Improving a Nanobody Against a Thiamine-Binding Protein Domain

The target was a bacterial thiamine-binding protein domain-containing protein; thiamine is vitamin B1. The chain shown may be only one domain of a longer protein. The binder was a nanobody, a single antibody domain that contacts its target mainly through three loops, CDR1, CDR2 and CDR3. Every structure, and every increase, decrease or neutral effect described here, is a computational estimate and not a laboratory measurement.

Target sequence: MSVIAELSIFPMDKGVSMSPYVARVVTVIKQSGLAYDFGPMGTTVEGDWDEVMQTVSACYKELEKDCDRIYLTLKVDSRKGRTNGLKGKTDSVAAKLEK

Starting nanobody sequence: QVQLVESGGGVVQTGDSLMLSCTVSGHDVEIYTAGWFRQTPRKQREFVAAIKLLVDIKIYGNSVKGRFTVSRDNAKNMVYLRMNSLKPEDTAVYFCAVAVDVEANPYDPNDYDYWGQGTQVTVSS

The predicted pose of the binder on its target:
């Protein structure tokens, strides 16, 4: 069963200096091997339930290393038979950057 | 400059276990993937196992699945390969390697940036 999850996670204890922490979370998602899309309201990832939740857990644990307060929201849409709900992220970005 | 040193190779009997270690040092760049490859004289380098270090995902070649285990110790900057139920076909020079590209393909030796010098494993029948 395919899962699409919308994840928003950031530290609450860093004030205006949260961009480095968001970048670390993005790096975790990039390593997951899951299809992903970075949007203005959060990041979406697609995979089976266990793959997606392992990635969410890794994002939390990355910030837990040095953040005292973390805010995480997660919305999940689970559907039988869906494949490639998110397009291949790396190919799509690379193609749009080339003209 | 990243340097990798393998240890733990040797001569063992069929059915034995062995643990290889890889010490990773000299890091002025972040390492995202650690992998193990093996080579015999007449074959191309074969993928054995890898670990994606941020997400802690472990990946195994089909010929070693269920027998080998990759792991790491971040405090010691070490990566391990435990090899159980060894067969003569496992005889090879074993290399550890690391990748600095967070999206490196763990199966592709060309995606790894730094390599150890290798350690010989010989499994007698």
């Amino acid at each position: 069963m395919s899962v699409i999850a919308e994840l928003s996670i950031f530290p609450m204890d860093k004030g205006v200096s949260m961009s480095p922490y968001v970048a670390r979370v993005v790096t975790v998602i990039k390593q997951s091997g899951l299809a992903y899309d970075f949007g203005p309201m959060g990041t979406t990832v697609e995979g089976d339930w266990d793959e997606v939740m392992q990635t969410v857990s890794a994002c939390y644990k990355e910030l837990e290393k040095d953040c005292d307060r973390i805010y995480l929201t997660l919305k999940v849409d689970s559907r039988k038979g869906r494949t490639n709900g998110l397009k291949g992220k790396t190919d799509s970005v690379a193609a749009k950057l080339e003209k | 400059q990243v340097q990798l040193v393998e240890s733990g190779g040797g001569v063992v009997q069929t059915g034995d276990s062995l643990m290889l270690s890889c010490t990773v040092s000299g890091h002025d760049v972040e390492i995202y993937t650690a992998g193990w490859f093996r080579q015999t004289p007449r074959k191309q380098r074969e993928f054995v196992a890898a670990i994606k270090l941020l997400v802690d995902i472990k990946i195994y070649g089909n010929s070693v699945k269920g027998r080998f285990t990759v792991s790491r110790d971040n405090a010691k900057n070490m990566v391990y390969l435990r090899m159980n139920s060894l067969k003569p076909e496992d005889t090879a020079v074993y290399f550890c390697a690391v990748a600095v590209d967070v999206e490196a393909n763990p199966y592709d030796p060309n995606d790894y940036d730094y390599w150890g010098q290798g350690t010989q494993v010989t499994v007698s029948s």

Both chains are numbered sequentially from their first residue, so the nanobody positions do not follow an antibody numbering scheme. The site on the target was built mostly from two helical stretches, one including T27, V28, K30, Q31 and S32 and the other E51, Q54, T55 and A58. The loop residues G33, L34, K89 and D91 and the strand residue Y36 lay close by. The surface was therefore mixed, with small greasy patches set among polar and charged groups.

In the starting model, Q31 of the target was the hub. Nanobody residues Y32 in CDR1 and L53, L54 and V55 in CDR2 all formed hydrogen bonds to it through their backbones, while the side chain of K52 bonded to its backbone. L54 also rested against T27 and V28, and V55 reached S32, Q54 and A58. From CDR3, V102 covered T27, K30 and Q31, and E103 paired with K30 and Y36. This design was the first baseline. Each mutant below was compared with the baseline of the moment, which changed only when a mutant improved on it.

1. The first mutant carried the substitution K52R in CDR2. In the baseline, the K52 side chain was hydrogen-bonded to the backbone of target Q31 and lay along that residue. The substitution is predicted to strengthen binding, and R52 was carried forward. The modelled arginine kept the hydrogen bond and also touched S32 and G33. A likely reason is that arginine keeps lysine's positive charge but has a larger, flatter end group with which to cover the surface.

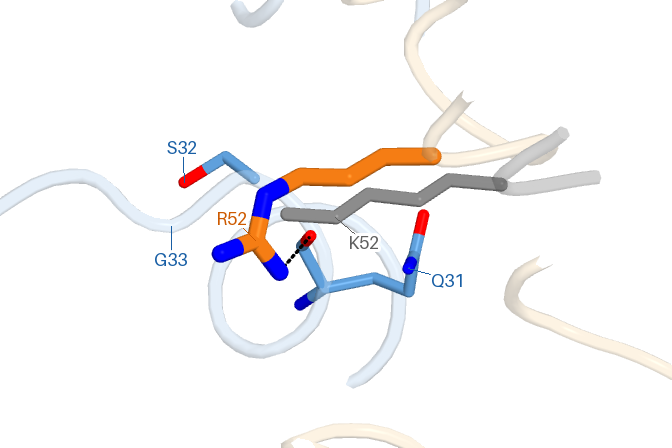
Close-up of K52R near target residues Q31, S32 and G33, with the old side chain in gray, the new one in orange and the target's residues in blue. Here and below, any dashes link polar atoms that lie close in one sampled model; the text follows the consensus of the predictions, so the two can differ.

2. The next mutant combined Y32Q in CDR1 with V102A in CDR3. Y32 lay against target Q31 and bonded to it through its backbone, while V102 covered T27, K30 and Q31. Together the substitutions are predicted to weaken binding severely, so the baseline stood. The model gave no trustworthy placement for this mutant, and its contacts cannot be read. Both changes removed nonpolar surface, which may have mattered, but the pair does not show which one did the damage.

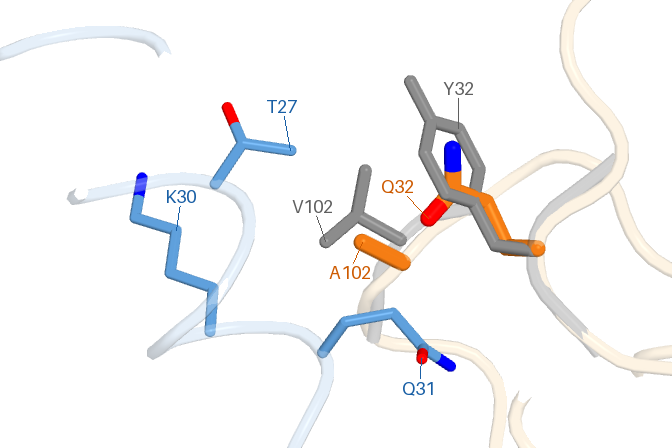
Close-up of Y32Q and V102A, with the mutant laid onto the earlier design's pose, near target residues T27, K30 and Q31.

3. Two neighbors in CDR2 were then changed, L54I and V55R. L54 touched T27, V28 and Q31 of the target and made a backbone hydrogen bond to Q31; V55 sat against S32, T55 and A58. This mutant underperformed the baseline in silico by a wide margin and was not kept. Its binding arrangement could not be modelled reliably. One plausible cause is the large, charged arginine replacing a small, greasy valine beside A58, although L54I may have contributed.

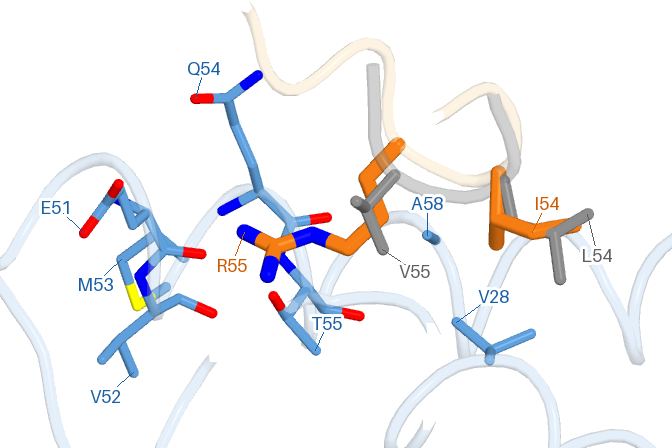
Close-up of L54I and V55R, with the mutant laid onto the earlier design's pose, near target residues V28, Q54, T55 and A58.

4. This mutant paired A34V in CDR1 with L54M in CDR2. A34 had no steady contact with the target, whereas L54 held the same place against T27, V28 and Q31 as before. The predicted effect is positive, and both substitutions entered the baseline. M54 reproduced the contacts of L54, and V34 still touched nothing on the target. The contacts therefore do not explain the gain, and it cannot be assigned to either substitution.

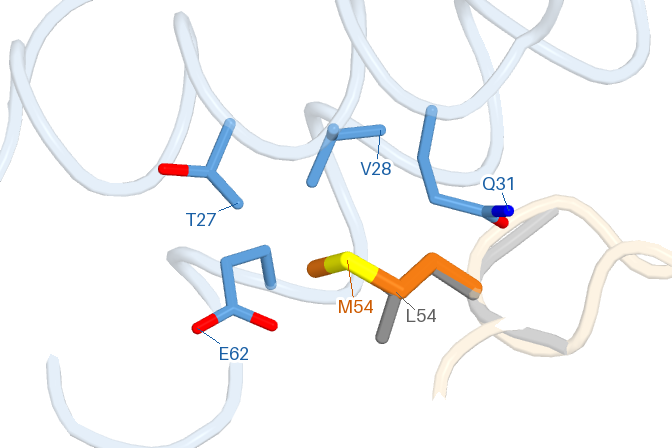
Close-up of L54M, with the old binder laid onto the new pose, near target residues T27, V28, Q31 and E62.

5. Here L53F in CDR2 was joined with E103D in CDR3. L53 contributed a backbone hydrogen bond to target Q31, and E103 lay against K30 while hydrogen-bonding to Y36. The mutant is expected to be a much weaker binder, and the baseline was unchanged. No dependable pose emerged. Aspartate keeps the negative charge of glutamate but is shorter, so it may not have reached K30 and Y36 as well; the bulkier F53 is an equally open suspect.

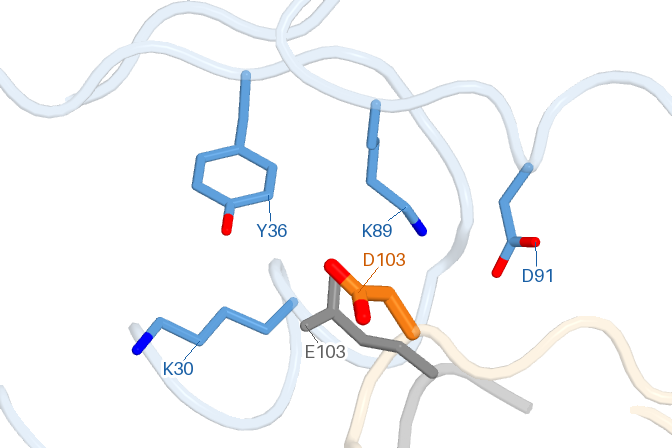
Close-up of E103D near target residues K30, Y36, K89 and D91.

6. The following mutant carried M54L, which restored the original residue, along with V102A. M54 touched T27, V28 and Q31, and V102 spread over T27, K30 and Q31. The pair is predicted to weaken binding, a plain loss though not a collapse, and the baseline was retained. L54 made the same contacts as M54, while A102 kept only faint ones. V55 gained a backbone hydrogen bond to Q54 but left T55, and I57 came away from E51. The smaller side chain at 102 probably covered less of the target, but the reversal at 54 was not tested separately.

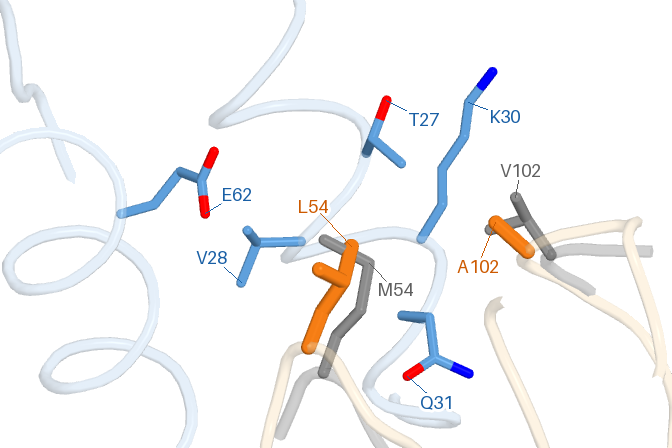
Close-up of M54L and V102A near target residues T27, V28, K30, Q31 and E62.

7. Next came I57F in CDR2 with Y107R in CDR3. I57 leaned on E51 and Q54 of the target, while Y107 had no steady contact. Binding is predicted to suffer greatly, and neither substitution was kept. The mutant's pose was too uncertain to interpret. A bulky aromatic ring may suit the polar surroundings of position 57 poorly, but the change at 107 could also have contributed.

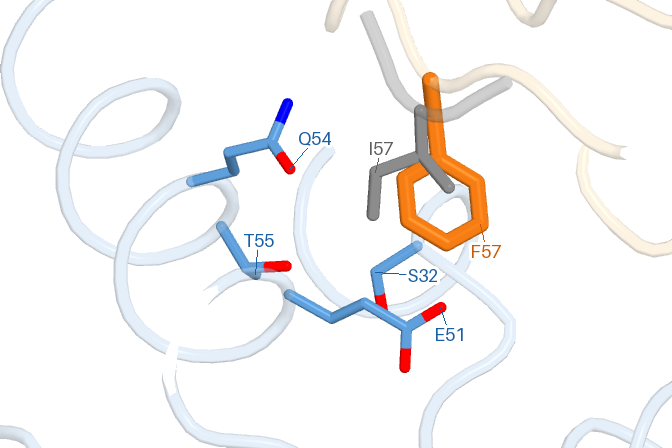
Close-up of I57F, with the mutant laid onto the earlier design's pose, near target residues S32, E51, Q54 and T55.

8. A single substitution, Y32L, was made in CDR1. Y32 lay against target Q31 and formed a backbone hydrogen bond to it. The mutant underperformed dramatically in silico, leaving the baseline as it was. The modelled interface was not dependable enough to show what became of these contacts. Leucine is greasy but lacks an aromatic ring, which suggests that hydrophobicity alone was not enough here.

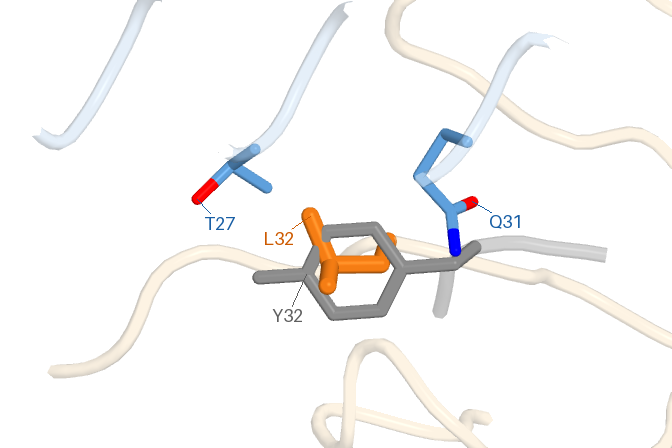
Close-up of Y32L near target residues T27 and Q31.

9. This mutant combined E30K in CDR1 with R52L in CDR2. E30 had no steady contact with the target; R52 bonded to the backbone of Q31 and covered Q31 and S32. The substitutions are expected to hurt binding badly, and they were set aside. L52 still touched Q31 but had lost the hydrogen bond and S32. Y32 no longer rested on Q31, and V55 shifted from T55 and A58 toward Q31. Leucine's lack of charge and hydrogen-bonding groups is a reasonable explanation, though E30K was not isolated.

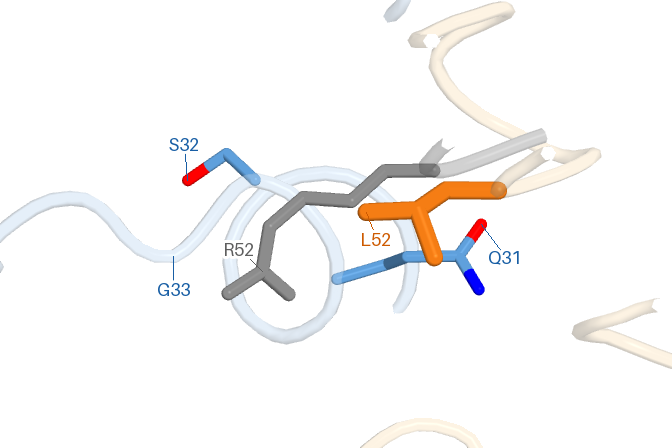
Close-up of R52L near target residues Q31, S32 and G33.

10. Position 57 was then changed alone, with I57K. The isoleucine lay against target residues E51 and Q54. The predicted effect is strongly negative, so I57 remained in the baseline. The model did not settle on a believable pose. Lysine's positive charge might have been expected to suit E51, so the contacts offer no clear explanation; charge alone was evidently not sufficient in the prediction.

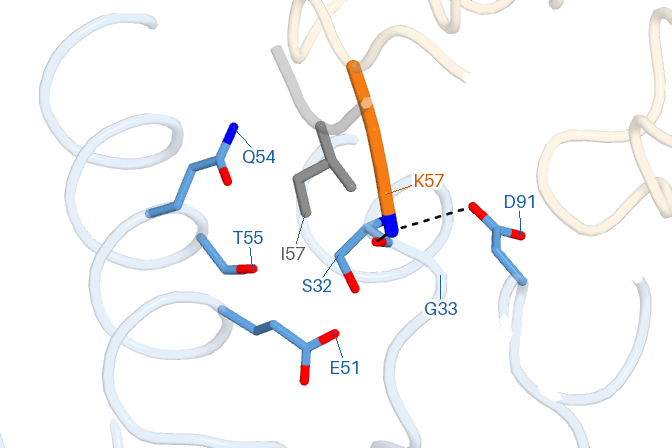
Close-up of I57K near target residues S32, E51, Q54, T55 and D91.

11. Two adjacent CDR2 substitutions followed, D56S and I57R. D56 made a backbone hydrogen bond to target Q54, and I57 lay against E51 and Q54. The mutant outperformed the baseline in silico, and both substitutions were carried forward. S56 kept its backbone bond. The R57 side chain formed hydrogen bonds to the backbones of S32 and E51 and to Q54 and T55, while also covering L34 and E51. R52 now touched G33, and V55 gained a backbone bond to Q54 but left T55. Arginine can form more hydrogen bonds than lysine, which may be why it suited this polar pocket, although D56S was never tested apart from it.

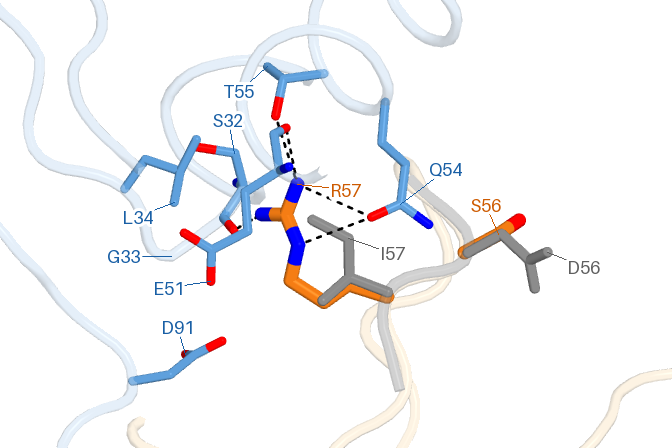
Close-up of D56S and I57R near target residues S32, L34, E51, Q54 and T55.

12. In CDR3, P106L was combined with Y107N. In the new baseline, P106 made only slight contact with target D91, while Y107 lay against D91 and its side chain bonded to that residue's backbone. The pair is predicted to weaken binding severely and was not adopted. No firm pose was obtained. Asparagine is polar but much smaller than tyrosine and has no ring, so lost coverage of D91 is a possible cause; the effect of P106L remains unseparated.

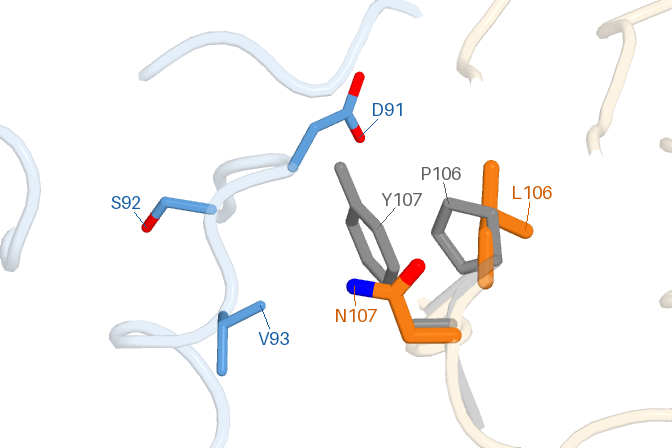
Close-up of P106L and Y107N, with the mutant laid onto the earlier design's pose, near target residues D91, S92 and V93.

13. D28S in CDR1 and K58T in CDR2 were introduced together. Neither D28 nor K58 had a steady contact with the target. The predicted effect is essentially neutral, and the baseline stayed in place. S28 and T58 also made no steady contact, which fits the lack of change: both positions appear to lie outside the working interface.

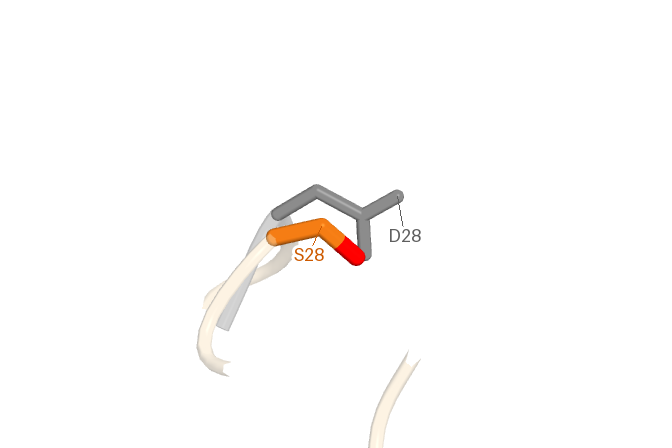
Close-up of D28S, where no target residue is near enough to be drawn.

14. The next pair was I59Y in CDR2 and E103Y in CDR3. I59 rested against target D91, and E103 lay on K30 and hydrogen-bonded to Y36. The mutant is expected to be a far weaker binder, and the baseline was kept. Its interface could not be placed with confidence. Replacing E103 removed a negative charge beside the positive K30, a likely handicap, but the larger residue at 59 may also have interfered.

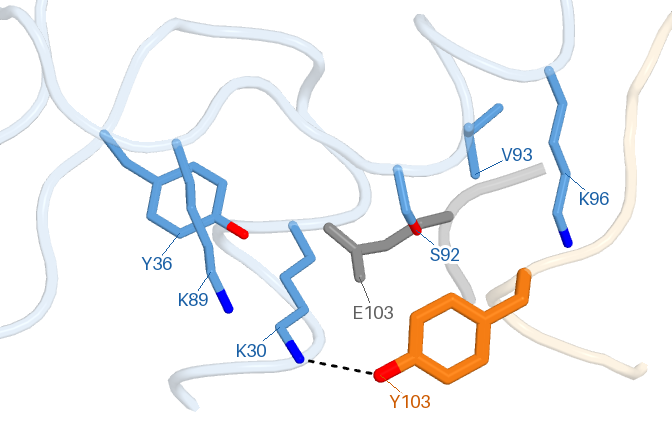
Close-up of E103Y near target residues K30, Y36, K89, S92, V93 and K96.

15. R52Q and V55G altered CDR2 at two contact positions. The R52 side chain bonded to the backbone of Q31, formed a salt bridge with D91 and covered Q31, S32 and G33. V55 rested on S32 and A58 and made a backbone hydrogen bond to Q54. Together the substitutions are predicted to cause a large loss of binding, and they were discarded. No usable pose resulted. Glutamine has no charge with which to maintain the salt bridge, and glycine has no side chain to cover A58; either loss could have contributed.

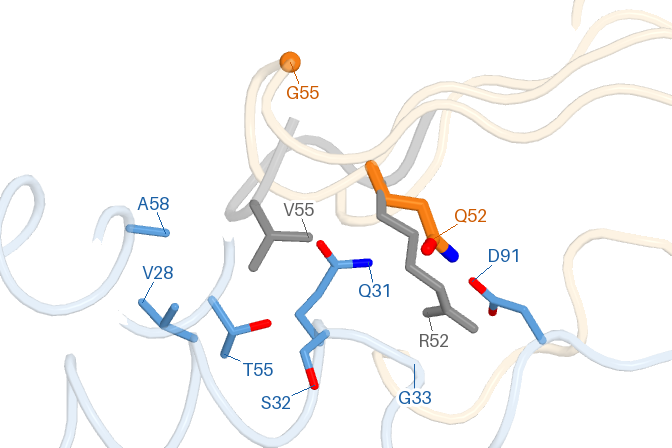
Close-up of R52Q and V55G, with the mutant laid onto the earlier design's pose, near target residues Q31, S32, G33, A58 and D91.

16. D28S was now made by itself. As before, D28 had no steady contact with the target. Binding is predicted to be practically unchanged, so the baseline was not replaced. S28 made no steady contact either, consistent with a position that tolerates a change from charged to small and polar.

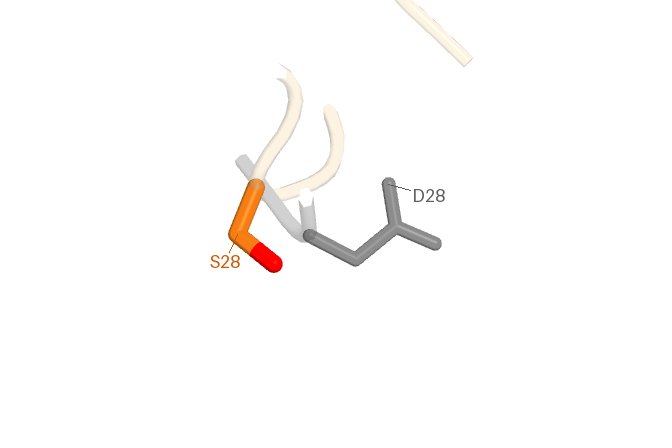
Close-up of D28S alone, where no target residue is near enough to be drawn.

17. Y32L returned, this time with L53S. Y32 now lay against both T27 and Q31 of the target and bonded to Q31 through its backbone; L53 also made a backbone hydrogen bond to Q31. The mutant fell far below the baseline in silico and was rejected. Its contacts could not be modelled reliably. Loss of the aromatic ring at 32 is a likely contributor, since Y32L alone had a similar predicted effect, but the share due to L53S is unknown.

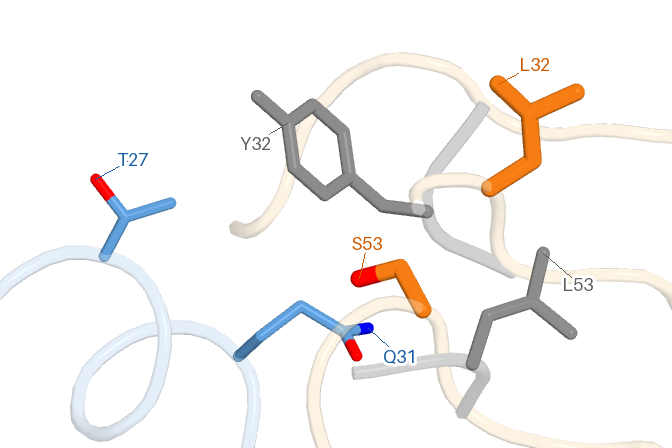
Close-up of Y32L and L53S, with the mutant laid onto the earlier design's pose, near target residues T27 and Q31.

18. K58T was also made alone. K58 had no steady contact with the target. The substitution is expected neither to help nor to hurt appreciably, and the baseline remained. T58 likewise touched nothing steadily, so the lysine's charge seems to have had little role in the modelled interface.

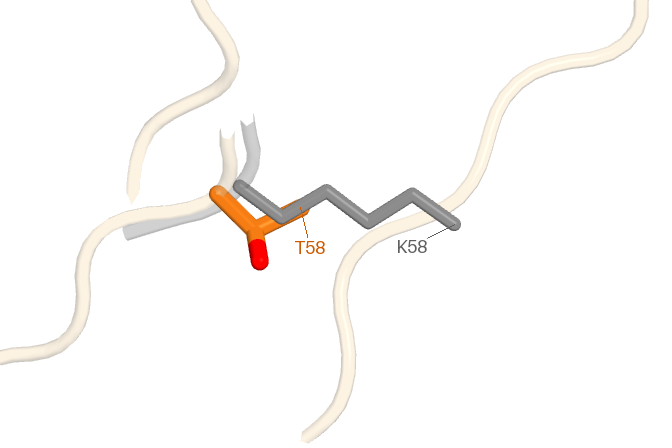
Close-up of K58T alone, where no target residue is near enough to be drawn.

19. Y32N placed a small polar residue in CDR1. Y32 rested against T27 and Q31 and made its backbone hydrogen bond to Q31. The substitution is predicted to weaken binding greatly, and Y32 was retained. N32 kept the backbone bond and some contact with Q31, but its contact with T27 was gone, as was the backbone bond from L53 to Q31. The missing aromatic surface is the likeliest reason, since the backbone bond at 32 survived.

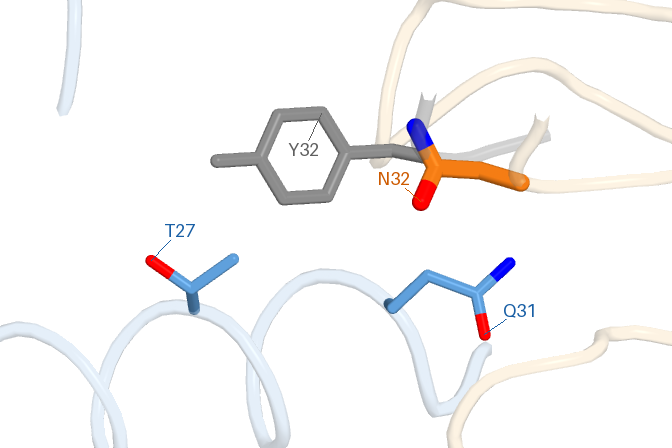
Close-up of Y32N near target residues T27 and Q31.

The best design overall was the mutant from paragraph 11, which carried K52R, A34V, L54M, D56S and I57R. It is predicted to bind far better than the starting nanobody, although its modelled interface commands only moderate confidence.

Final nanobody sequence: QVQLVESGGGVVQTGDSLMLSCTVSGHDVEIYTVGWFRQTPRKQREFVAAIRLMVSRKIYGNSVKGRFTVSRDNAKNMVYLRMNSLKPEDTAVYFCAVAVDVEANPYDPNDYDYWGQGTQVTVSS

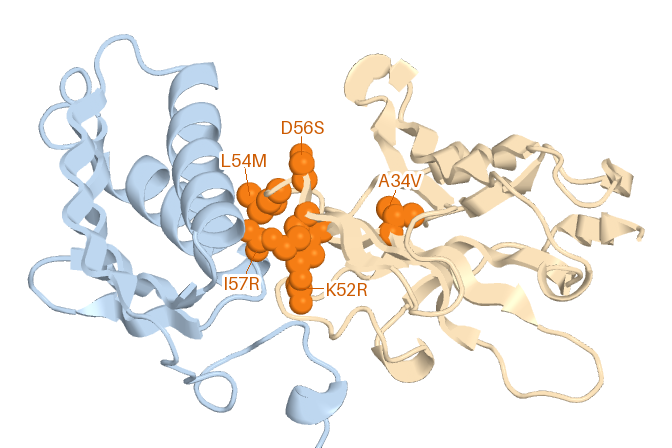
The whole final complex, with the target in pale blue, the binder in pale orange and the side chains that differ from the start shown as orange spheres.

What this target wants from a binder, as far as the predictions go, is a close fit around Q31 with charged and polar contacts at the edges. At nanobody position 32 they favor tyrosine: glutamine, leucine and asparagine all fared much worse, and leucine and asparagine did so as single changes. Position 52 favors a long, positively charged side chain, with arginine ahead of lysine; leucine and glutamine accompanied large losses, though each arrived with another substitution. At 57, arginine is favored for its hydrogen bonds around S32, E51, Q54 and T55. Lysine failed there alone, so positive charge is not a sufficient guide.

The remaining lessons are less certain because the substitutions came in pairs. A flexible, greasy residue such as methionine or leucine suits position 54, and a modest greasy one suits 55. Valine at 102 appears preferable to alanine, and glutamate at 103 to aspartate or tyrosine. Leucine at 53, isoleucine at 59 and tyrosine at 107 are also best left alone until they are tested singly. Positions 28 and 58 tolerated the changes tried, which makes them poor places to seek affinity but possible places to adjust other properties. The predictions advise against shrinking the side chains that cover T27 and Q31, or removing charge opposite K30 and D91.